# Designing a minibinder against a T9SS sorting domain

A serine sits in a loop of this target, between a methionine and a pair of glycines. With so little side chain in the way, the loop's backbone is open to hydrogen bonds from a partner. The target is a T9SS type A sorting domain-containing protein from Weeksellaceae, possibly just one domain of it, and the binder was a 94-residue minibinder.

Target sequence: MGVSDVADSYVPIEISPNPMADYATVNTKATVTKVEFYSMSGGLALSQSGRTITSVDVRTLAAGNYVAVLTLQDGTQYSRKVIKK

Starting binder: DEYFKNLEKQVEDGGSAAKSAKEFLRLLREASKVNPDYKKMGLNTVARYNKALKEKGDKEAKRELRKYMLVALEFLSPDSPTYKKIDKIYKELQ

A model of the two together, with the target as the first chain:
């Protein structure tokens, strides 16, 4: 059968600005209840939970590459690679 | 490799994703040959998986494991065999 690669296209989620400075805006129509930032080694560097997250204060993150893992209200998770300046 | 073999032994066997966790660790061993950060990712995966299983149950342990697979995939080349194998497990582990 045909191969359809639609995983990331179901829920448009963007984190801006990237690179991030002080705050990261979560741009999506979905309801995000948790945002976690993981370093390359898998260490959790920052976590924020809430009913509806639209902005995360990232001033405490050290400069570097991270994976933002976003958890939606239904428990579905998405990831985005981001840079902190 | 004693490091990853010891990590596999530490995976709690009581969860539905225990086999997938061990397979993920074997794939992280392969990734670690190129980037040693994957050794620490293996340690973090086991620690967080086991903690979630004991404190929150099987569903949350599975979600923690899938989360670490997402993190690993973002740092691996999509062309690599290791990426493809982790991606396959991730998609099967729903």
């Amino acid at each position: 059968m045909g191969v359809s690669d639609v995983a990331d296209s179901y829920v448009p989620i963007e984190i801006s600005p990237n690179p991030m400075a002080d705050y990261a805006t979560v741009n999506t129509k979905a309801t995000v209840t948790k945002v976690e930032f993981y370093s390359m080694s898998g260490g959790l560097a920052l976590s924020q939970s809430g009913r509806t997250i639209t902005s995360v204060d990232v001033r405490t993150l050290a400069a570097g590459n991270y994976v933002a893992v976003l958890t939606l209200q239904d428990g579905t998770q998405y990831s985005r690679k981001v840079i902190k300046k | 490799d004693e490091y990853f073999k010891n990590l596999e032994k530490q995976v709690e066997d009581g969860g539905s994703a225990a086999k997938s966790a061990k397979e993920f660790l074997r794939l992280l061993r392969e990734a670690s040959k190129v980037n040693p950060d994957y050794k620490k990712m293996g340690l973090n995966t086991v620690a967080r998986y086991n903690k979630a299983l004991k404190e929150k149950g099987d569903k949350e342990a599975k979600r923690e494991l899938r989360k670490y697979m997402l993190v690993a995939l973002e740092f691996l080349s999509p062309d690599s065999p290791t990426y493809k194998k982790i991606d396959k497990i991730y998609k099967e582990l729903q």

Binder helix 3 lay along the loop containing target S41, while helix 4 crossed the neighboring strands, over target Y38, V67 and S79. All the structures here were computed, and every statement about binding comes from a prediction rather than a measurement.

Each trial made a pair of replacements in the parent, meaning the best design so far. Only an improved design became the next parent.

## Helix 4 and the face of the sheet

Trial 1, K67Y+E74L, gave a far poorer predicted binder. In the parent, binder K67 formed a salt bridge with target E36 and a hydrogen bond with target Y38, while binder E74 hydrogen-bonded to target S79. Tyrosine cannot supply that charge, nor leucine that hydrogen bond, but the variant could not be placed reliably enough to show what happened.

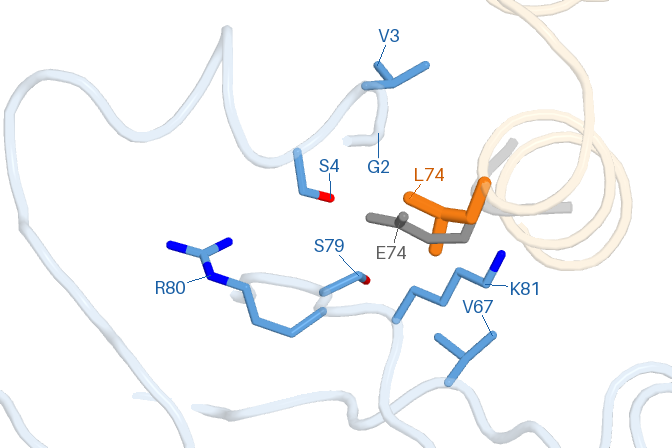
Binder E74L near target V67, S79 and K81, with the old side chain in gray, the new one in orange and target residues in blue. Here and below, any dashes link polar atoms that lie close in one sampled model; a bond that most other predictions lack is treated as absent in the text.

R48F+L70F, in trial 2, was also expected to hurt badly. Binder R48 had only grazed target L44, and binder L70 had rested on target S79. A rigid ring may fit poorly where the leucine sat, although the modelled complex was too uncertain to confirm this.

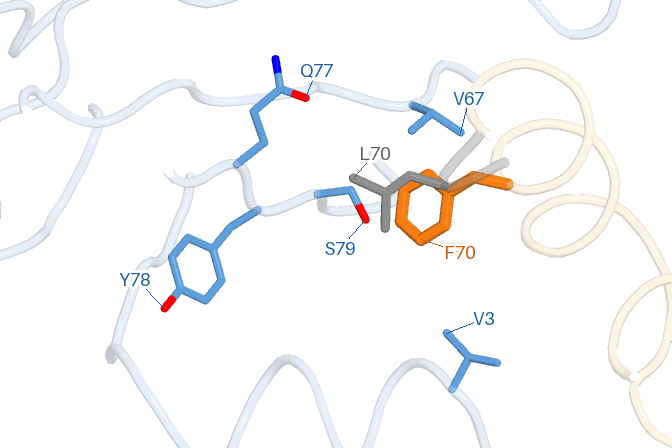
Binder L70F near target V67, Q77, Y78 and S79.

Trial 3 introduced D37T+Y68Q and left predicted binding about level. Binder T37 kept the contact with target M40 and added target S41. Binder Q68, like the tyrosine before it, hydrogen-bonded to the backbone of target G42, suggesting that a polar group there need not come on a ring. Binder M41 lost its backbone hydrogen bond to target S41, and the parent stayed.

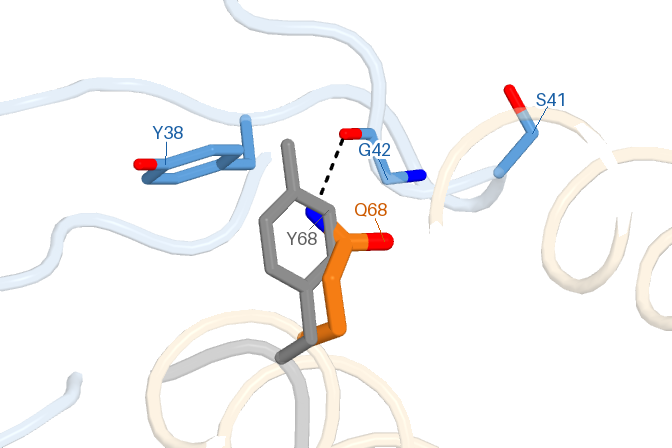
Binder Y68Q beside target Y38, S41 and G42.

With N35W+E74L, trial 4 produced a much poorer predicted binder and no dependable arrangement of the chains. Binder N35 had been peripheral, just brushing target M40. The leucine at binder position 74, shared with trial 1, became a suspect, though the bulky tryptophan could have contributed.

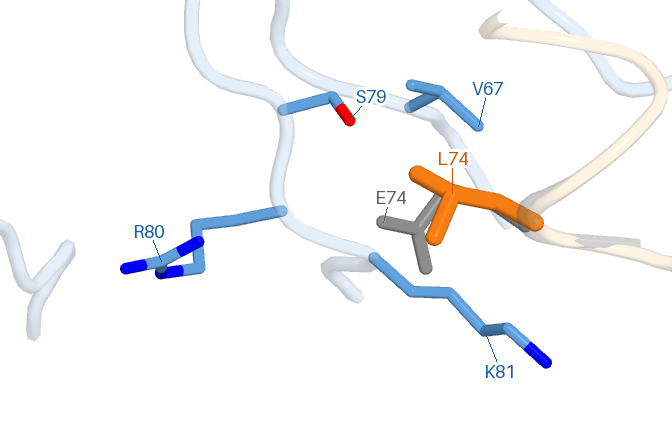
Binder E74L with target V67, S79, R80 and K81.

Trial 5, K40Q+K67R, was expected to hurt substantially. Binder Q40 still touched target S41. Binder R67 preserved the salt bridge with target E36 but lost lysine's hydrogen bond to target Y38 and its contact with target V69. Positive charge alone may therefore be insufficient: lysine's slender chain and compact tip seemed to fit these neighbors better than arginine's broad, flat end.

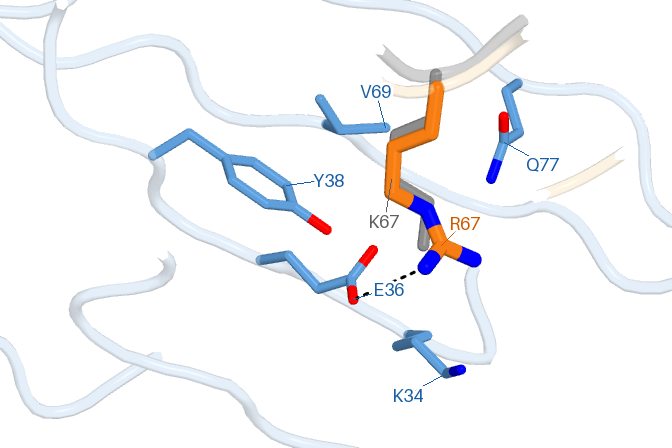
Binder K67R among target K34, E36, Y38 and V69.

In trial 6, K67Q+E74K made a far poorer predicted binder, again without a trustworthy pose. Glutamine removed the charge that had paired with target E36, and the new lysine put a positive charge in the vicinity of target R80 and K81. Either could plausibly have been unfavorable.

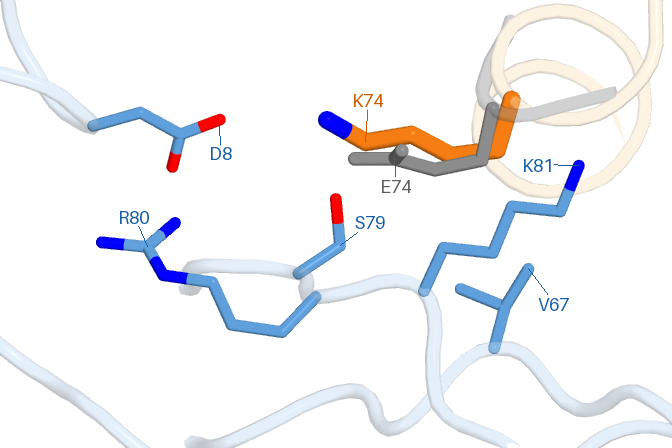
Binder E74K near target D8, S79, R80 and K81.

## The rim of the site and the serine loop

Y38A+R63E was expected to hurt in trial 7. Binder position 38 made no consistent target contact as either tyrosine or alanine. Binder R63 had hydrogen-bonded to the backbone of target G75, which glutamate, lacking a side-chain donor, did not do. Binder K67 also lost its hydrogen bond to target Y38 and its contact with target V69, so the damage may have spread along the helix.

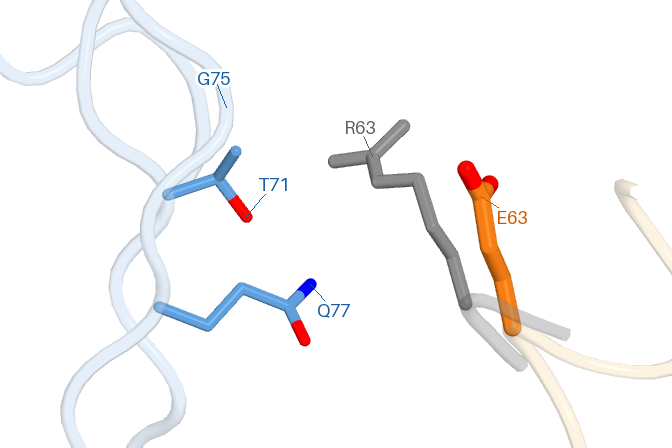
Binder R63E near target T71, G75 and Q77.

Trial 8 combined R48M+E74L and yielded a much poorer predicted binder. Binder M48 gave up a marginal contact with target L44. Binder L74 still lay on target V67 and S79, but without the hydrogen bond to the serine, and binder K67 and F75 lost packing against target E36 and K81, respectively. E74L had now accompanied a large drop with three different partners, strengthening the suspicion against it.

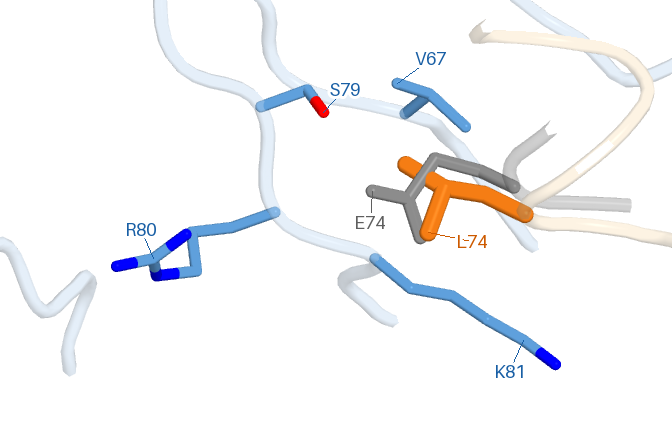
Binder E74L against target V67 and S79, with R80 and K81 nearby.

For trial 9, K40E+L70Y, the prediction was a far poorer binder. The replacements reversed a charge beside target S41 and put another ring in place of the leucine on target S79. No reliable complex emerged. Together with trial 2, this hinted that binder position 70 accommodates aromatics poorly.

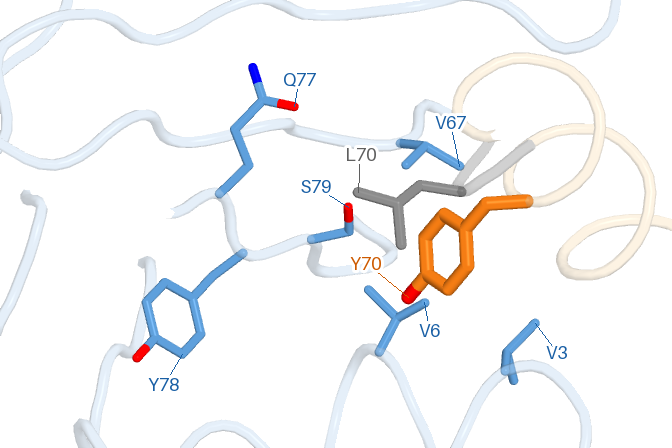
Binder L70Y near target V67, Q77, Y78 and S79.

Trial 10, N44L+R63K, gave a poorer predicted binder. Binder L44 still covered target G42 but could not make asparagine's hydrogen bond to the backbone of target S41. Binder K63 touched target Q77 instead of bonding to target G75. Both replacements thus removed a bond to the target's backbone, a plausible reason for the decline.

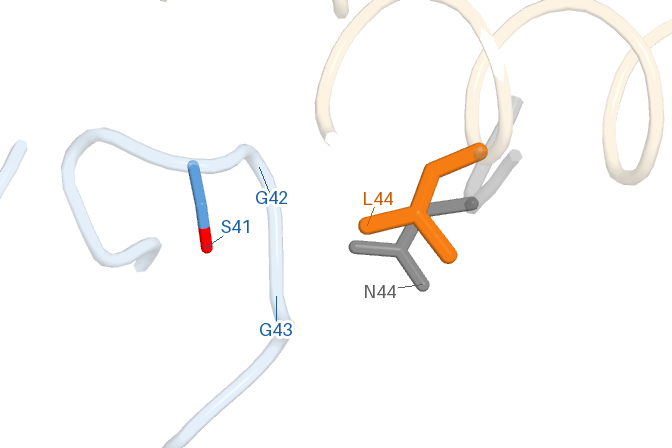
Binder N44L beside target S41, G42 and G43.

N44R+V71I made trial 11 a better predicted binder. Binder R44 kept the hydrogen bond to the backbone of target S41, also bonded to that serine's side chain, and extended across target G42 to G43. Binder I71, a carbon larger than valine, reached target V69 while staying on target Y38 and V67. Both appeared to enlarge an existing fit, so neither could take sole credit. This design became the parent.

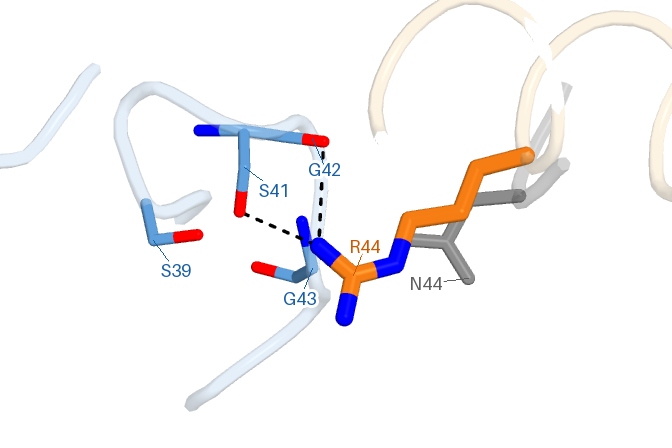
Binder N44R along target S39, S41, G42 and G43.

## Where the loop meets the strands

Trial 12 applied M41Y+I71Y to the new parent and was expected to hurt severely. Binder M41 had lain against target S41, and binder I71 against target Y38, V67 and V69. Tyrosine may have been too large for the space isoleucine filled, but the pose was too uncertain to separate the two replacements.

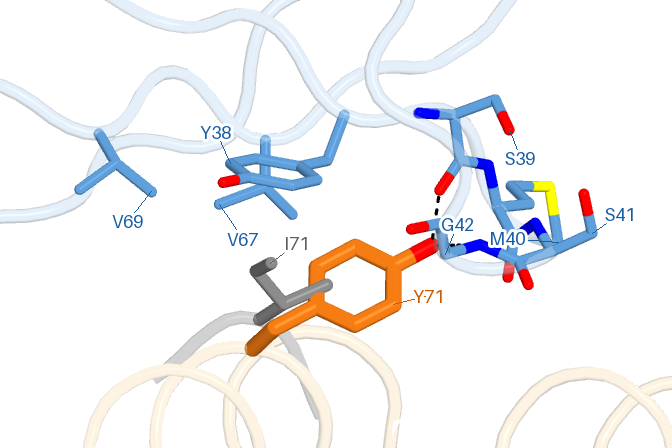
Binder I71Y near target Y38, G42, V67 and V69.

E74I+F75Y, in trial 13, was predicted to bind about as well as the parent and was not kept. Binder Y75 touched target M40, V67 and K81, just as phenylalanine had. Binder I74 lost the hydrogen bond to target S79 but added packing on target V3, R80 and K81. That bond was apparently dispensable here, so the trouble with leucine may have involved its shape: isoleucine branches closer to the backbone.

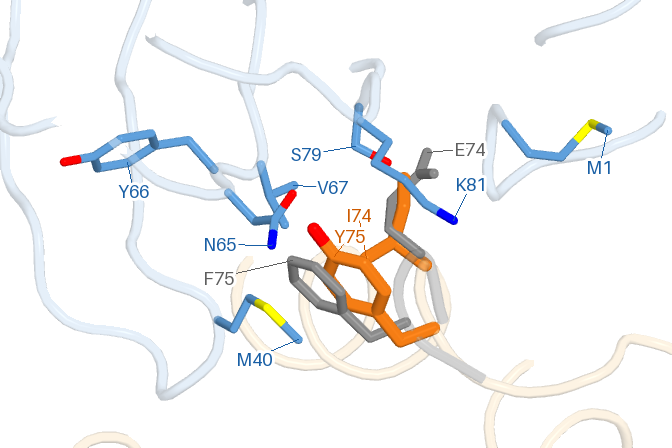
Binder E74I and F75Y with target M40, V67, S79 and K81.

Trial 14, R63K+K67S, was a far poorer predicted binder with no convincing placement on the target. Binder R63 had been touching target G75, and binder K67 had bridged target E36 and Y38. Serine is uncharged and probably too short for that role. Every replacement of this lysine had coincided with a large drop, although always alongside another change.

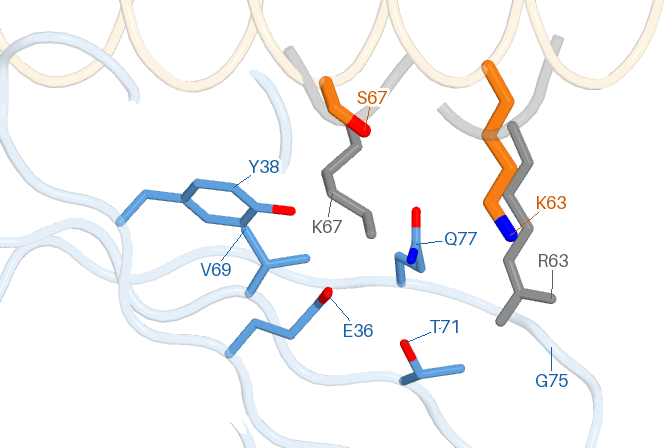
Binder R63K and K67S near target E36, Y38, G75 and Q77.

In trial 15, R44A+E74W was expected to hurt. Binder A44 retained a contact with target G42 but lost the hydrogen bonds to target S41, and binder D37 and M41 stopped packing on that serine. Binder W74 hydrogen-bonded to target S79 and spread onto target V3, S4, R80 and K81. Whatever this wider coverage offered, it seemed not to offset the loosening at the loop.

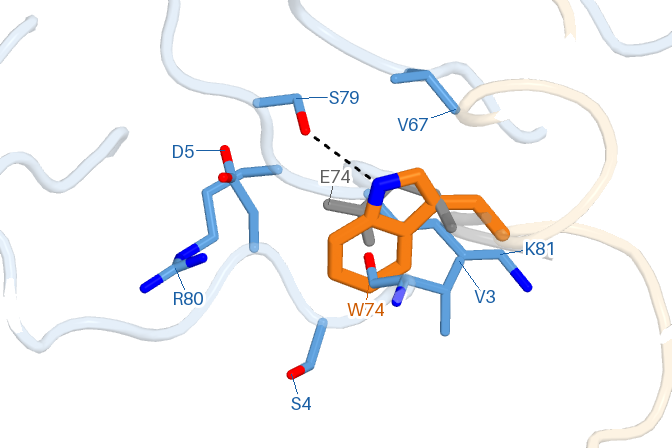
Binder E74W among target V3, S4, V67, S79 and K81.

## Helix 3 and its neighbors across the site

Trial 16, M41F+E74T, produced a far better predicted binder. Binder F41 kept the backbone-to-backbone hydrogen bond with target S41 and added packing on target G42, where the absence of a side chain can leave room for a flat ring. Binder T74 retained the hydrogen bond to target S79 and the contact with V67, and also touched target K81. Threonine combines isoleucine's branching with a hydroxyl, which may suit this partly polar patch. Both replacements entered the parent, their separate contributions unknown.

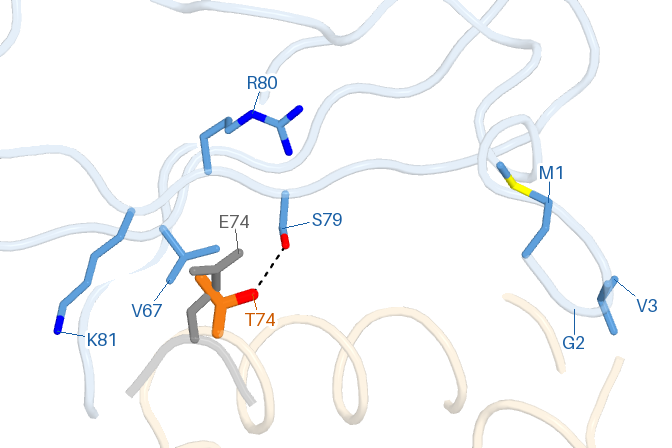
Binder E74T beside target V67, S79, R80 and K81.

N35E+S77D made little predicted difference in trial 17. Binder E35 settled against target M40, which asparagine had only brushed, while binder position 77 had no lasting target contact before or after. These loop positions appeared to tolerate negative charge without benefit, and the parent was retained.

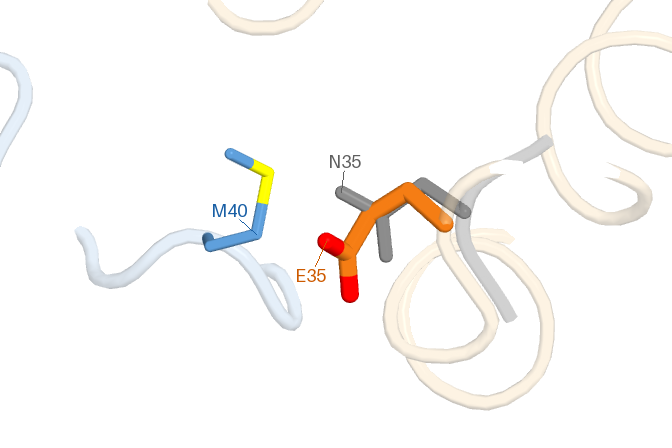
Binder N35E next to target M40.

With K40R+F41A, trial 18 was expected to hurt greatly. Binder R40 touched target S41 as lysine had. Binder A41 kept the backbone hydrogen bond but no longer reached target G42, and binder D37 and I71 lost contact with target S41 and V69, respectively. Since the backbone bond survived, lost packing was the likelier explanation.

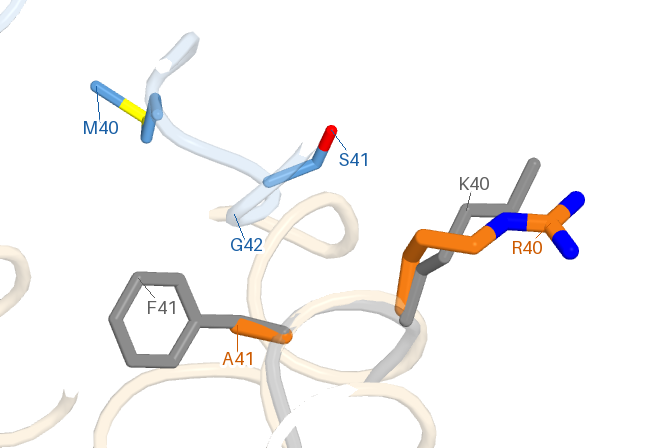
Binder K40R and F41A beside target M40, S41 and G42.

Trial 19, N35Y+F41R, gave a much poorer predicted binder. Binder Y35 made no stable target contact. Binder R41 kept the backbone bond to target S41 and added a hydrogen bond to the backbone of target M40, but lost the ring's packing on target S41 and G42. As with alanine, this suggested that covering the loop mattered, and that an extra polar contact was no substitute.

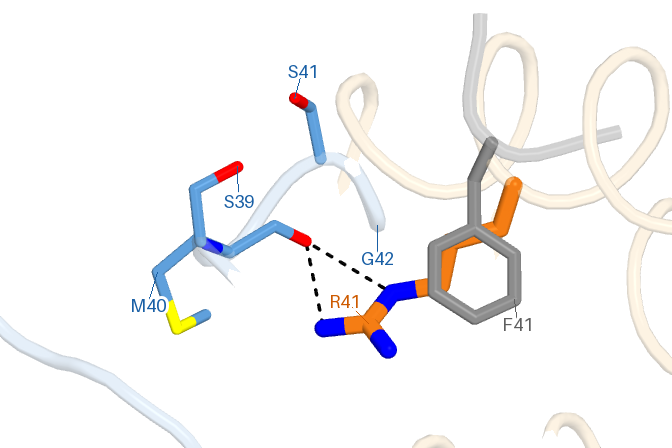
Binder F41R near target S39, M40, S41 and G42.

## What this target wants from a binder

The best design came from trial 16 and carried M41F+N44R+V71I+E74T. It was a far better predicted binder than the starting design, with a confidently modelled interface.

Final binder: DEYFKNLEKQVEDGGSAAKSAKEFLRLLREASKVNPDYKKFGLRTVARYNKALKEKGDKEAKRELRKYMLIALTFLSPDSPTYKKIDKIYKELQ

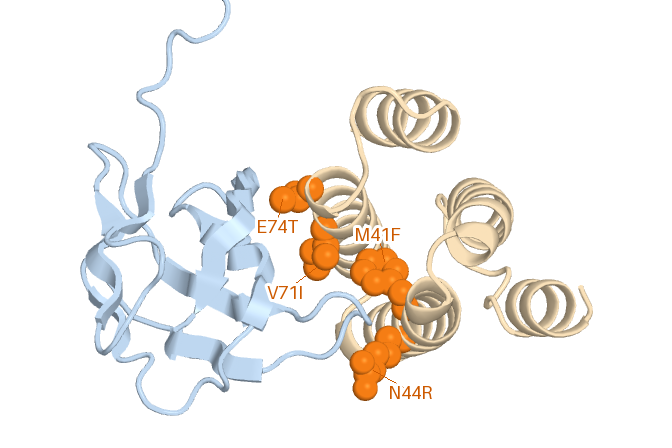
The final complex, with the target in pale blue, the binder in pale orange and side chains that differ from the start as orange spheres.

At the target's S41 loop, the predictions favor flat packing together with hydrogen bonds. That means phenylalanine at binder position 41 to cover target S41 and G42, and a long donor such as arginine at binder 44. Binder 68 reaches the backbone of target G42, where tyrosine and glutamine both appear workable.

On the strands, they favor lysine at binder 67 for target E36 and Y38, leucine at 70, and isoleucine at 71 against target Y38, V67 and V69. Binder 74 seems best served by a compact, branched residue, especially threonine with its bond to target S79, and binder 75 by an aromatic ring over target M40 and V67. Arginine is worth keeping at binder 63, on the rim.

Because replacements always came in pairs, the cautions are inferences too. The predictions argue against replacing binder K67, even with arginine, and against rings at binder 70 or 71, leucine or lysine at 74, side chains unable to hydrogen-bond at 44, and alanine or arginine at 41.